# Designing a minibinder for a Roadblock/LAMTOR2 domain

The target is a Roadblock/LAMTOR2 domain-containing protein from Saprolegniaceae, possibly just one domain of it.

Target sequence: MDIVGRCFCCATRRRTERRRRLLVATLDRVADVYPGTSYLCLLDDAGEIIAQTTGHGHAASMNPDELATVITTLRRSVALFASTLNHNETQAVHIKGENHIFSCYGLETHVLAFYSVMASVDVEAFDCSRADKRLDDVCRELQRIATTTAI

Starting binder, the first reference: MKKKIKKKAKKLVKVVEEILKIIGLIPILEGKIRVKKKKINRNTYKFSFESENSKYFIIVKFKDETKIERIEIIAE

A model of the two together, with the target as the first chain:
């Protein structure tokens, strides 16, 4: 480290970059549960993407800024629907199409979102209950890294 | 109360359609939309949405009195 009192801005930026790299590595573990993941991101409570990675396969025709808006809109609509059922928290949301799953997991203060192309897997038969359990460790690690004050 | 749930469920499906349209993955519900609610088991409810050309399901699994464990939105 440099001698001149290390610049606060420089040290903060290095910690932010290190945290982002750890988040990306943890995001990559989603592919162990959801085959064909093609885009993954972590959003903070302001709806800002703080980490993202592209897997392999086809990304949708959506850019990251548009995707963040879409995720925020979806979560707001889910929250309104849940409130009519007298519930104030939803842990997982899955949108299942013919060959694709789009999923959001609500962490304590963050959102994990990703998109899977399942060309060789029957989406109707995909067990979201088992997937939620298998991702539990990944979600806890993402939340921990994102909110750790010490680097 | 029952009407409020149905209304918000329809709104959620419309938001999902807009999102899926933007990402190019799924056709849109058109015309008159019929909504049915069924209890599948103790903690699980299914909402069915049917139009002339598409069908959606929302499956809600409750975790406890204040938390939903999972919502699955399925397009056919």
């Amino acid at each position: 480290m440099d001698i001149v009192g290390r610049c606060f801005c420089c040290a903060t930026r290095r910690r932010t970059e290190r945290r982002r790299r750890l988040l990306v590595a943890t995001l990559d573990r989603v592919a162990d549960v959801y085959p064909g993941t093609s885009y993954l991101c972590l959003l903070d409570d302001a709806g800002e993407i703080i980490a993202q990675t592209t897997g392999h396969g086809h990304a949708a025709s959506m850019n990251p800024d548009e995707l963040a808006t879409v995720i925020t809109t979806l979560r707001r609509s889910v929250a309104l629907f849940a409130s009519t059922l007298n519930h104030n928290e939803t842990q997982a949301v899955h949108i299942k199409g013919e060959n694709h799953i789009f999923s959001c997991y609500g962490l304590e203060t963050h959102v994990l979102a990703f998109y899977s192309v399942m060309a060789s897997v029957d989406v109707e038969a995909f067990d979201c209950s088992r997937a939620d359990k298998r991702l539990d460790d990944v979600c806890r690690e993402l939340q921990r890294i994102a909110t750790t004050t010490a680097i | 109360m029952k009407k409020k749930i149905k209304k918000k469920a329809k709104k959620l499906v419309k938001v999902v359609e807009e999102i899926l349209k933007i990402i190019g993955l799924i056709p849109i519900l058109e015309g008159k939309i019929r909504v049915k609610k069924k209890k599948i088991n103790r903690n699980t409810y299914k909402f069915s949405f049917e139009s002339e050309n598409s069908k959606y399901f929302i499956i809600v699994k409750f975790k406890d009195e204040t938390k939903i464990e999972r919502i699955e939105i399925i397009a056919e």

All structures and binding changes here are computed predictions, not measurements.

## K67A and E69Y

Which label fits K67A with E69Y: beneficial, detrimental or neutral?

Prediction: Detrimental, by a wide margin. Both replacements lie in the binder's fourth strand, which pairs with a target strand. A67 gives up the lysine's contact with target E89, while Y69 keeps its backbone hydrogen bond to target A92 and adds contact with T90. The binder shifts, and its K4 and I5 leave target T84, suggesting a disturbance well beyond the strand. The reference stays.

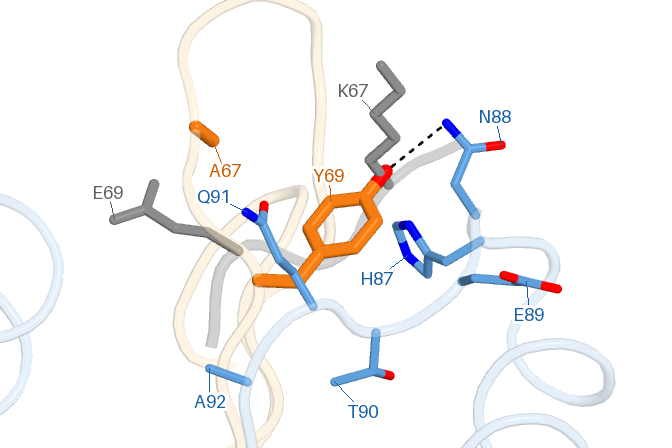
Binder replacements E69Y and K67A near target E89, T90 and A92, with old side chains gray, new ones orange and target residues blue. These views use one predicted model apiece and draw its polar contacts as dashes; the discussion ignores those that don't recur across predictions.

## E69H

Is E69H likely to hurt the interaction with the target?

Prediction: Yes, severely, so it is dropped. The binder's glutamate makes a backbone hydrogen bond to target A92, whereas histidine holds no lasting contact. The nearby bond from binder T66 to target E89 also disappears. A ring here may interfere with strand pairing.

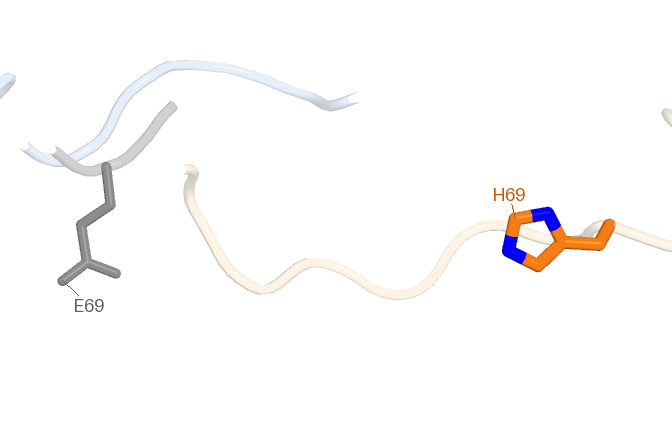
E69H, with the old binder overlaid on the new pose and no target residue close enough to draw.

## E69D

Does the E69D design bind better or worse than the reference?

Prediction: Neither; it is about the same. Aspartate is shorter than glutamate but keeps the negative charge and the backbone bond to target A92. Neighboring binder R70 gains a hydrogen bond to target H94 and loses contact with C128. Either acid seems acceptable, and the reference keeps E69.

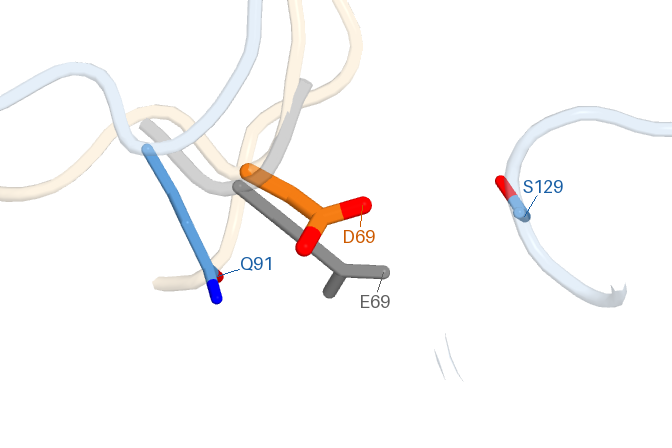
E69D with target Q91 and S129.

## I23F and E72R

Is the pair I23F and E72R beneficial, detrimental or neutral?

Prediction: Beneficial, and this design becomes the reference. At the end of the binder's first helix, I23 touches target M62, whereas the larger F23 reaches A60, L67, F102 and Y115. On the fourth strand, R72 keeps the contacts with target H94 and C128 and adds K96, despite their like charges. Better filling of an aromatic patch is a plausible explanation, but neither replacement is tested alone.

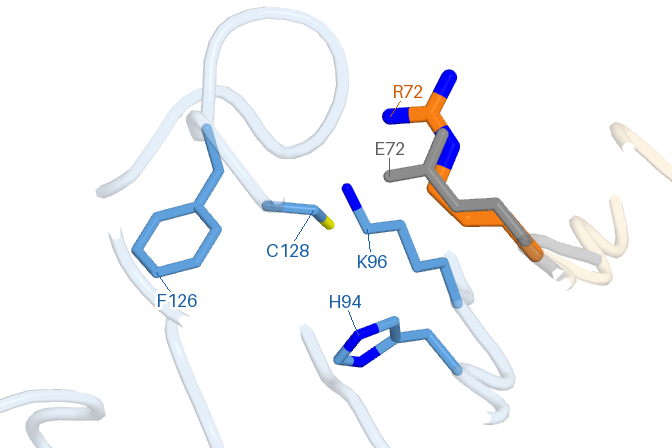
E72R with target H94, K96, F126 and C128.

## F23V and I74E

Would F23V together with I74E weaken the interaction?

Prediction: Yes, it probably would, and neither is kept. The binder's small V23 retains only target Y115 from the patch that phenylalanine covers. On the fourth strand, E74 touches target K96 as isoleucine does, but forms no salt bridge. Lost nonpolar contact could explain the decline, though either replacement may contribute.

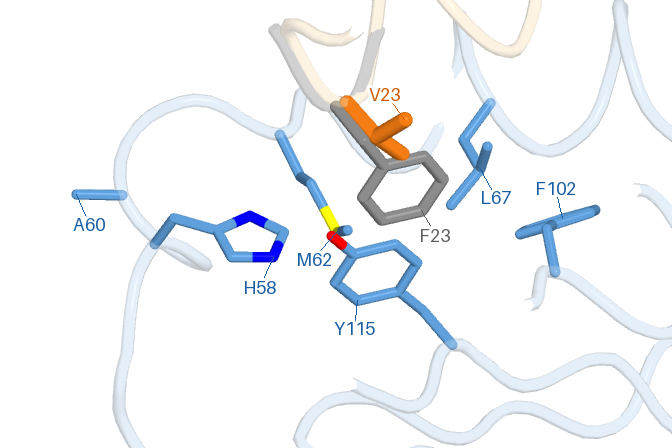
F23V with target A60, M62, L67, F102 and Y115.

## I68M and E69D

For someone ordering a binder, is I68M with E69D better or worse than the reference?

Prediction: Neither; the two are comparable, and the reference stays. Binder I68 rests against target A82, H87 and T90, and both I68 and E69 take part in strand pairing. The binder shifts, and neither M68 nor D69 holds a consistent contact. Elsewhere, binder Y45 meets target L85 and F23 meets Y39, but the contacts do not really explain the even outcome.

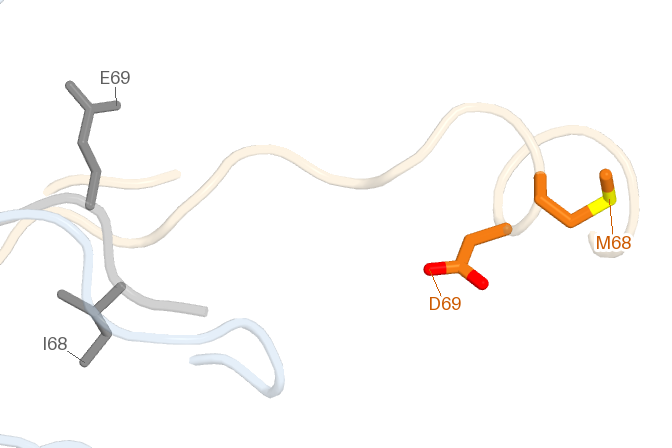
I68M and E69D, with the old binder overlaid on the new pose and no target residue within drawing range.

## V15T and F62P

Choose one label for V15T with F62P: beneficial, detrimental or neutral.

Prediction: Detrimental, so both are discarded. In the binder's first helix, T15 keeps valine's contacts with target T73 and L74 and adds a hydrogen bond to S77. In the third strand, F62 lies against target L85 and H87, whereas proline only grazes H87. Proline also lacks a backbone NH and suits strands poorly, making it the likelier, though unproven, cause.

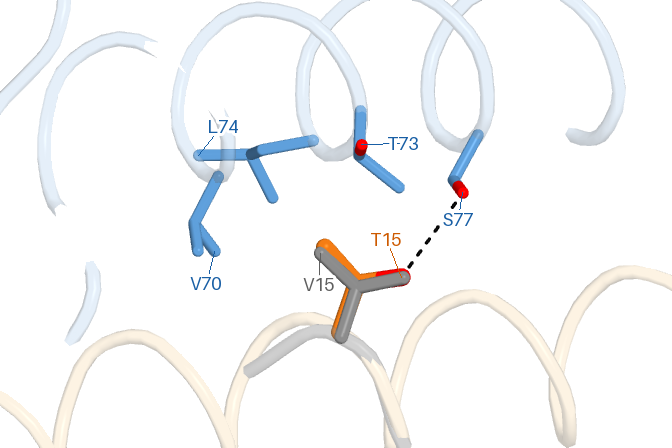
V15T with target V70, T73, L74 and S77.

## F23M and T66K

Are F23M and T66K together likely to harm binding?

Prediction: Yes, binding likely suffers, and the reference stands. Binder M23 still reaches target F102 and Y115 but misses A60 and L67. In the loop before the fourth strand, K66 keeps the backbone bond to target N88 and adds one to E89. A flexible methionine may fill the patch less well than a ring, although the two effects cannot be separated.

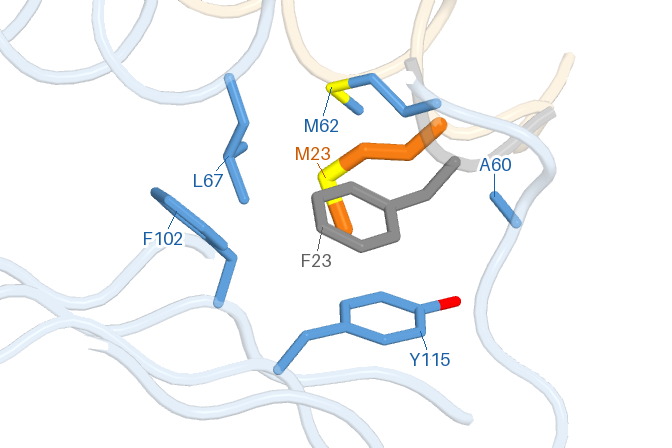
F23M with target A60, M62, L67, F102 and Y115.

## E69Y

Does E69Y on its own bind better or worse than the reference?

Prediction: Worse; binding drops, and E69 remains. Binder Y69 loses the backbone bond to target A92 and finds no stable partner. As in the earlier tyrosine design, the binder moves and its K4 and I5 leave target T84. Removing the glutamate's like-charge approach to target D132 does not rescue it. Together with histidine and aspartate, this suggests that the position prefers an acid to a ring.

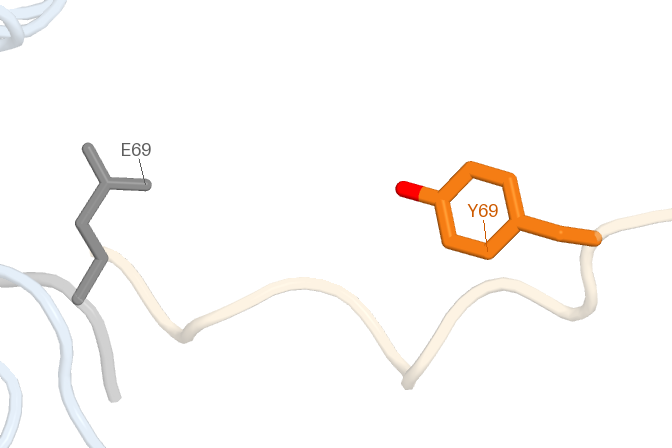
E69Y, with the old binder overlaid on the new pose and no target residue near enough to show.

## I5T

Should I5T be called beneficial, detrimental or neutral?

Prediction: Beneficial, making this design the new reference. Near the start of the binder's first helix, isoleucine leans against target T84 and L85. Threonine instead touches F81 and hydrogen-bonds to T84. Its methyl and hydroxyl groups plausibly suit this partly polar edge of the interface. Farther away, binder F23 loses contact with target L67, and binder I22 with target E66.

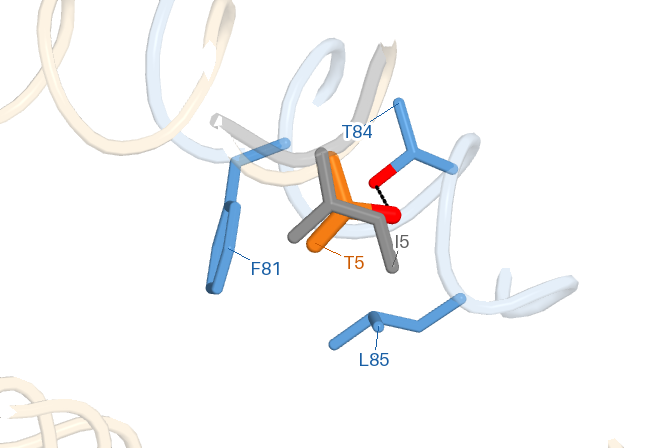
I5T with target F81, T84 and L85.

## V15A and F23H

Can V15A with F23H be expected to hurt the interaction?

Prediction: Yes, it likely does, so neither is carried forward. Binder A15 touches target T73 and L74 as valine does, but offers less surface. Binder H23 keeps contact with target Y115 and hydrogen-bonds to it, but loses F102. Both replacements make the helix face less hydrophobic, which may be their shared weakness.

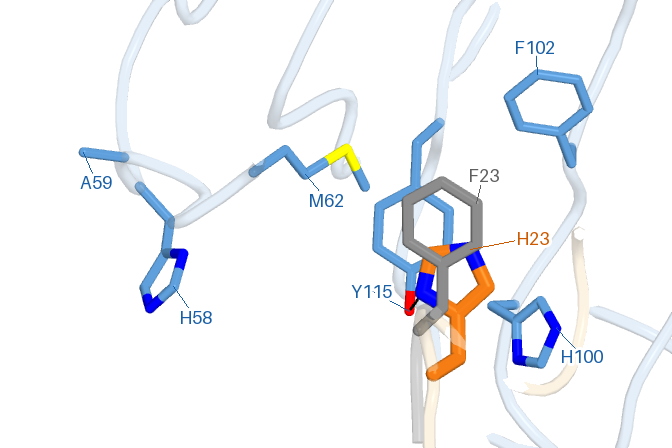
F23H with target M62, H100, F102 and Y115.

## I19V

Would an order for the I19V design bring a stronger or weaker binder than the reference?

Prediction: Weaker, so I19 stays. This residue on the binder's first helix sits among target V70, L74, I95 and F102, and valine touches the same set. The contacts alone therefore do not explain the loss. Valine is one carbon smaller and may simply fill the hydrophobic pocket less snugly.

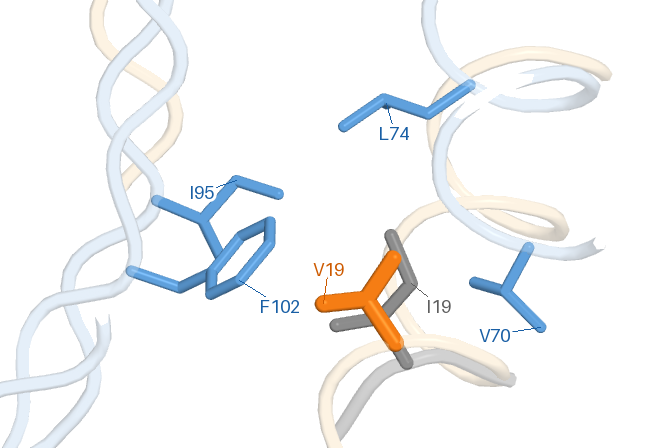
I19V with target V70, L74, I95 and F102.

## K63D

Which describes K63D: beneficial, detrimental or neutral?

Prediction: Detrimental, and it is not retained. On the binder's third strand, K63 only brushes target Q91. D63 makes backbone hydrogen bonds with target N88 and E89, but the binder settles differently. Its T5 loses the hydrogen bond to target T84, and its L20 leaves target I95. The local gains seem to come at the expense of the helix's fit.

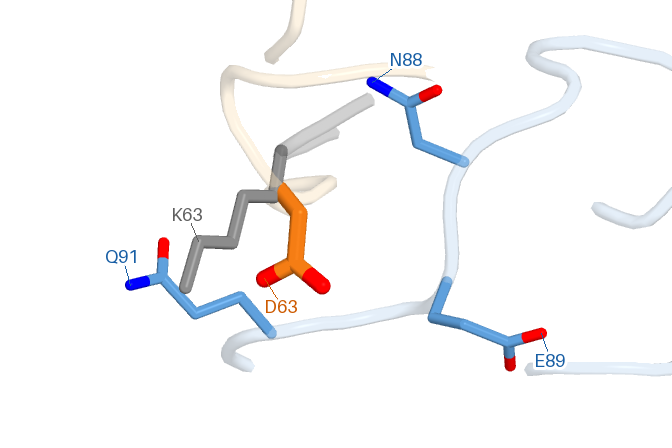
K63D with target N88, E89 and Q91, and the old binder overlaid on the new pose.

## F23Q

Is F23Q likely to impair the interaction?

Prediction: Yes, it likely weakens it, and F23 stays. Binder Q23 touches and hydrogen-bonds to target H100 and Y115, but abandons F102. This design changes position 23 alone, and suggests that polar bonds do not make up for a hydrophobic ring against the aromatic patch. The valine, methionine and histidine designs fit that reading.

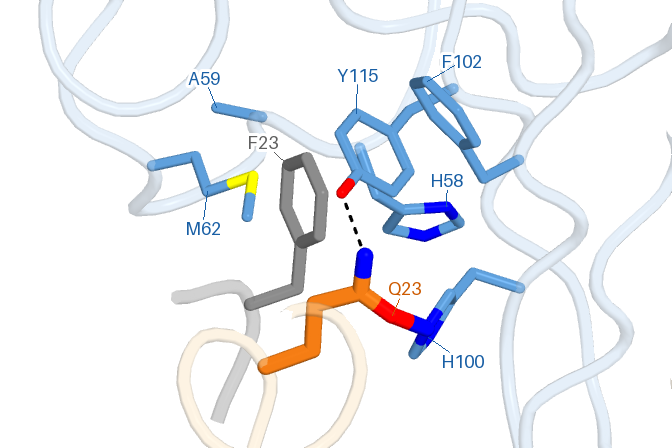
F23Q with target M62, H100, F102 and Y115.

## L12R

Does L12R bind better or worse than the reference?

Prediction: Far worse, so L12 is kept. From the middle of the binder's first helix, leucine nestles against target S77, V78 and F81. With arginine, no reliable arrangement of the complex emerges, so new contacts cannot be described. A long, charged side chain is probably hard to bury on this largely nonpolar surface.

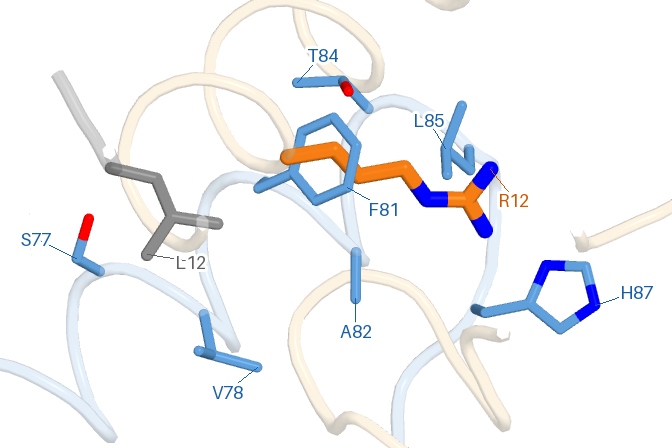
L12R overlaid on the reference's pose, with target S77, V78, F81 and L85.

## L25I and A75R

Pick a label for L25I with A75R: beneficial, detrimental or neutral.

Prediction: Neutral, leaving the reference unchanged. In the loop after the binder's first helix, I25 touches target H100 just as leucine does. Near the end of the fourth strand, R75 preserves alanine's backbone bond to target K96. The pair is probably tolerated because one replacement is conservative and the other affects a residue that interacts through its backbone.

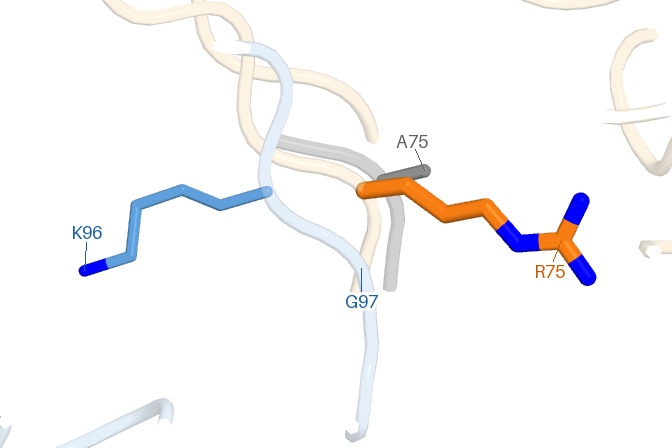
A75R with target K96 and G97.

## F62N and E76R

Would F62N with E76R hurt the interaction?

Prediction: Yes, badly, and both are dropped. Binder N62 trades phenylalanine's contacts with target L85 and H87 for a hydrogen bond to T90. The binder shifts, separating its V60 from target F81 and its L20 from target I95. Neither glutamate nor arginine at the binder's last position holds a lasting contact, so the missing ring is the more likely cause.

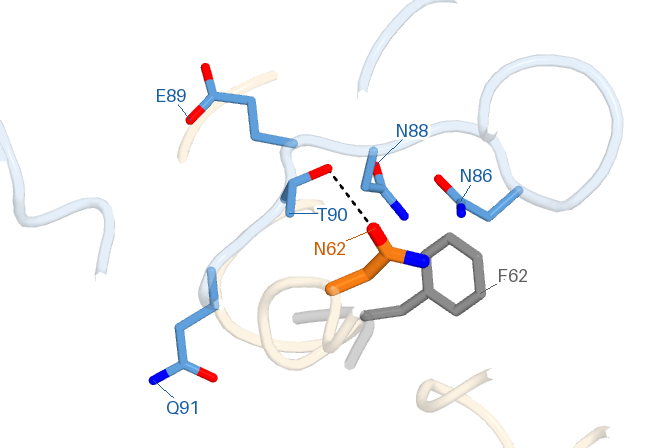
F62N with target N88, E89, T90 and Q91, and the old binder overlaid on the new pose.

## V16A and E76R

As a design to order, is V16A with E76R better or worse than the reference?

Prediction: Neither; binding is much the same, and the reference stays. In the binder's first helix, A16 still reaches target I95, as valine does. Binder R76 forms a salt bridge with target E124, where glutamate has no regular partner. Both effects may be small, or the bridge may offset the smaller side chain. This also points toward F62N as the previous design's problem.

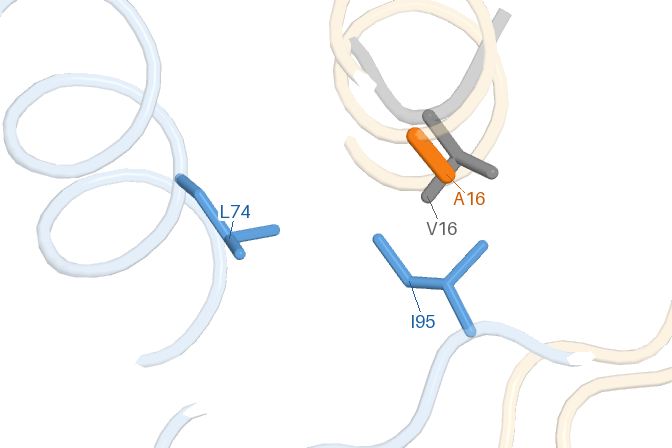
V16A with target L74 and I95.

## What this target wants from a binder

The best design carries I5T, I23F and E72R. It is predicted to bind far better than the starting binder, with a confidently modelled interface.

Final sequence: MKKKTKKKAKKLVKVVEEILKIFGLIPILEGKIRVKKKKINRNTYKFSFESENSKYFIIVKFKDETKIERIRIIAE

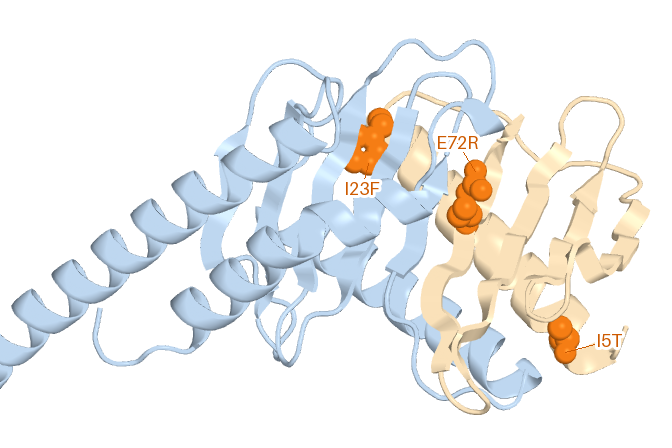
The final complex, with the target pale blue, the binder pale orange and side chains that differ from the start as orange spheres.

The predictions favor a helix with a well-filled hydrophobic face. Binder position 12 suits leucine against target V78 and F81, and position 19 prefers isoleucine to valine among target V70, L74, I95 and F102. Position 23 does best with phenylalanine beside target F102 and Y115. At the edge, position 5 favors threonine, which can hydrogen-bond to target T84.

They also favor keeping the binder's fourth strand, from I68 to A75, paired with the target backbone between E89 and K96, with glutamate or aspartate at binder position 69. Binder F62 appears worth keeping against target L85 and H87, although it is only replaced in pairs. R72 comes along with F23, and its own contribution is unknown.

The predictions disfavor arginine at binder position 12, smaller or polar residues at 23, histidine or tyrosine at 69, and aspartate at 63. Across these designs, an added hydrogen bond often accompanies a predicted loss when hydrophobic contact elsewhere is given up.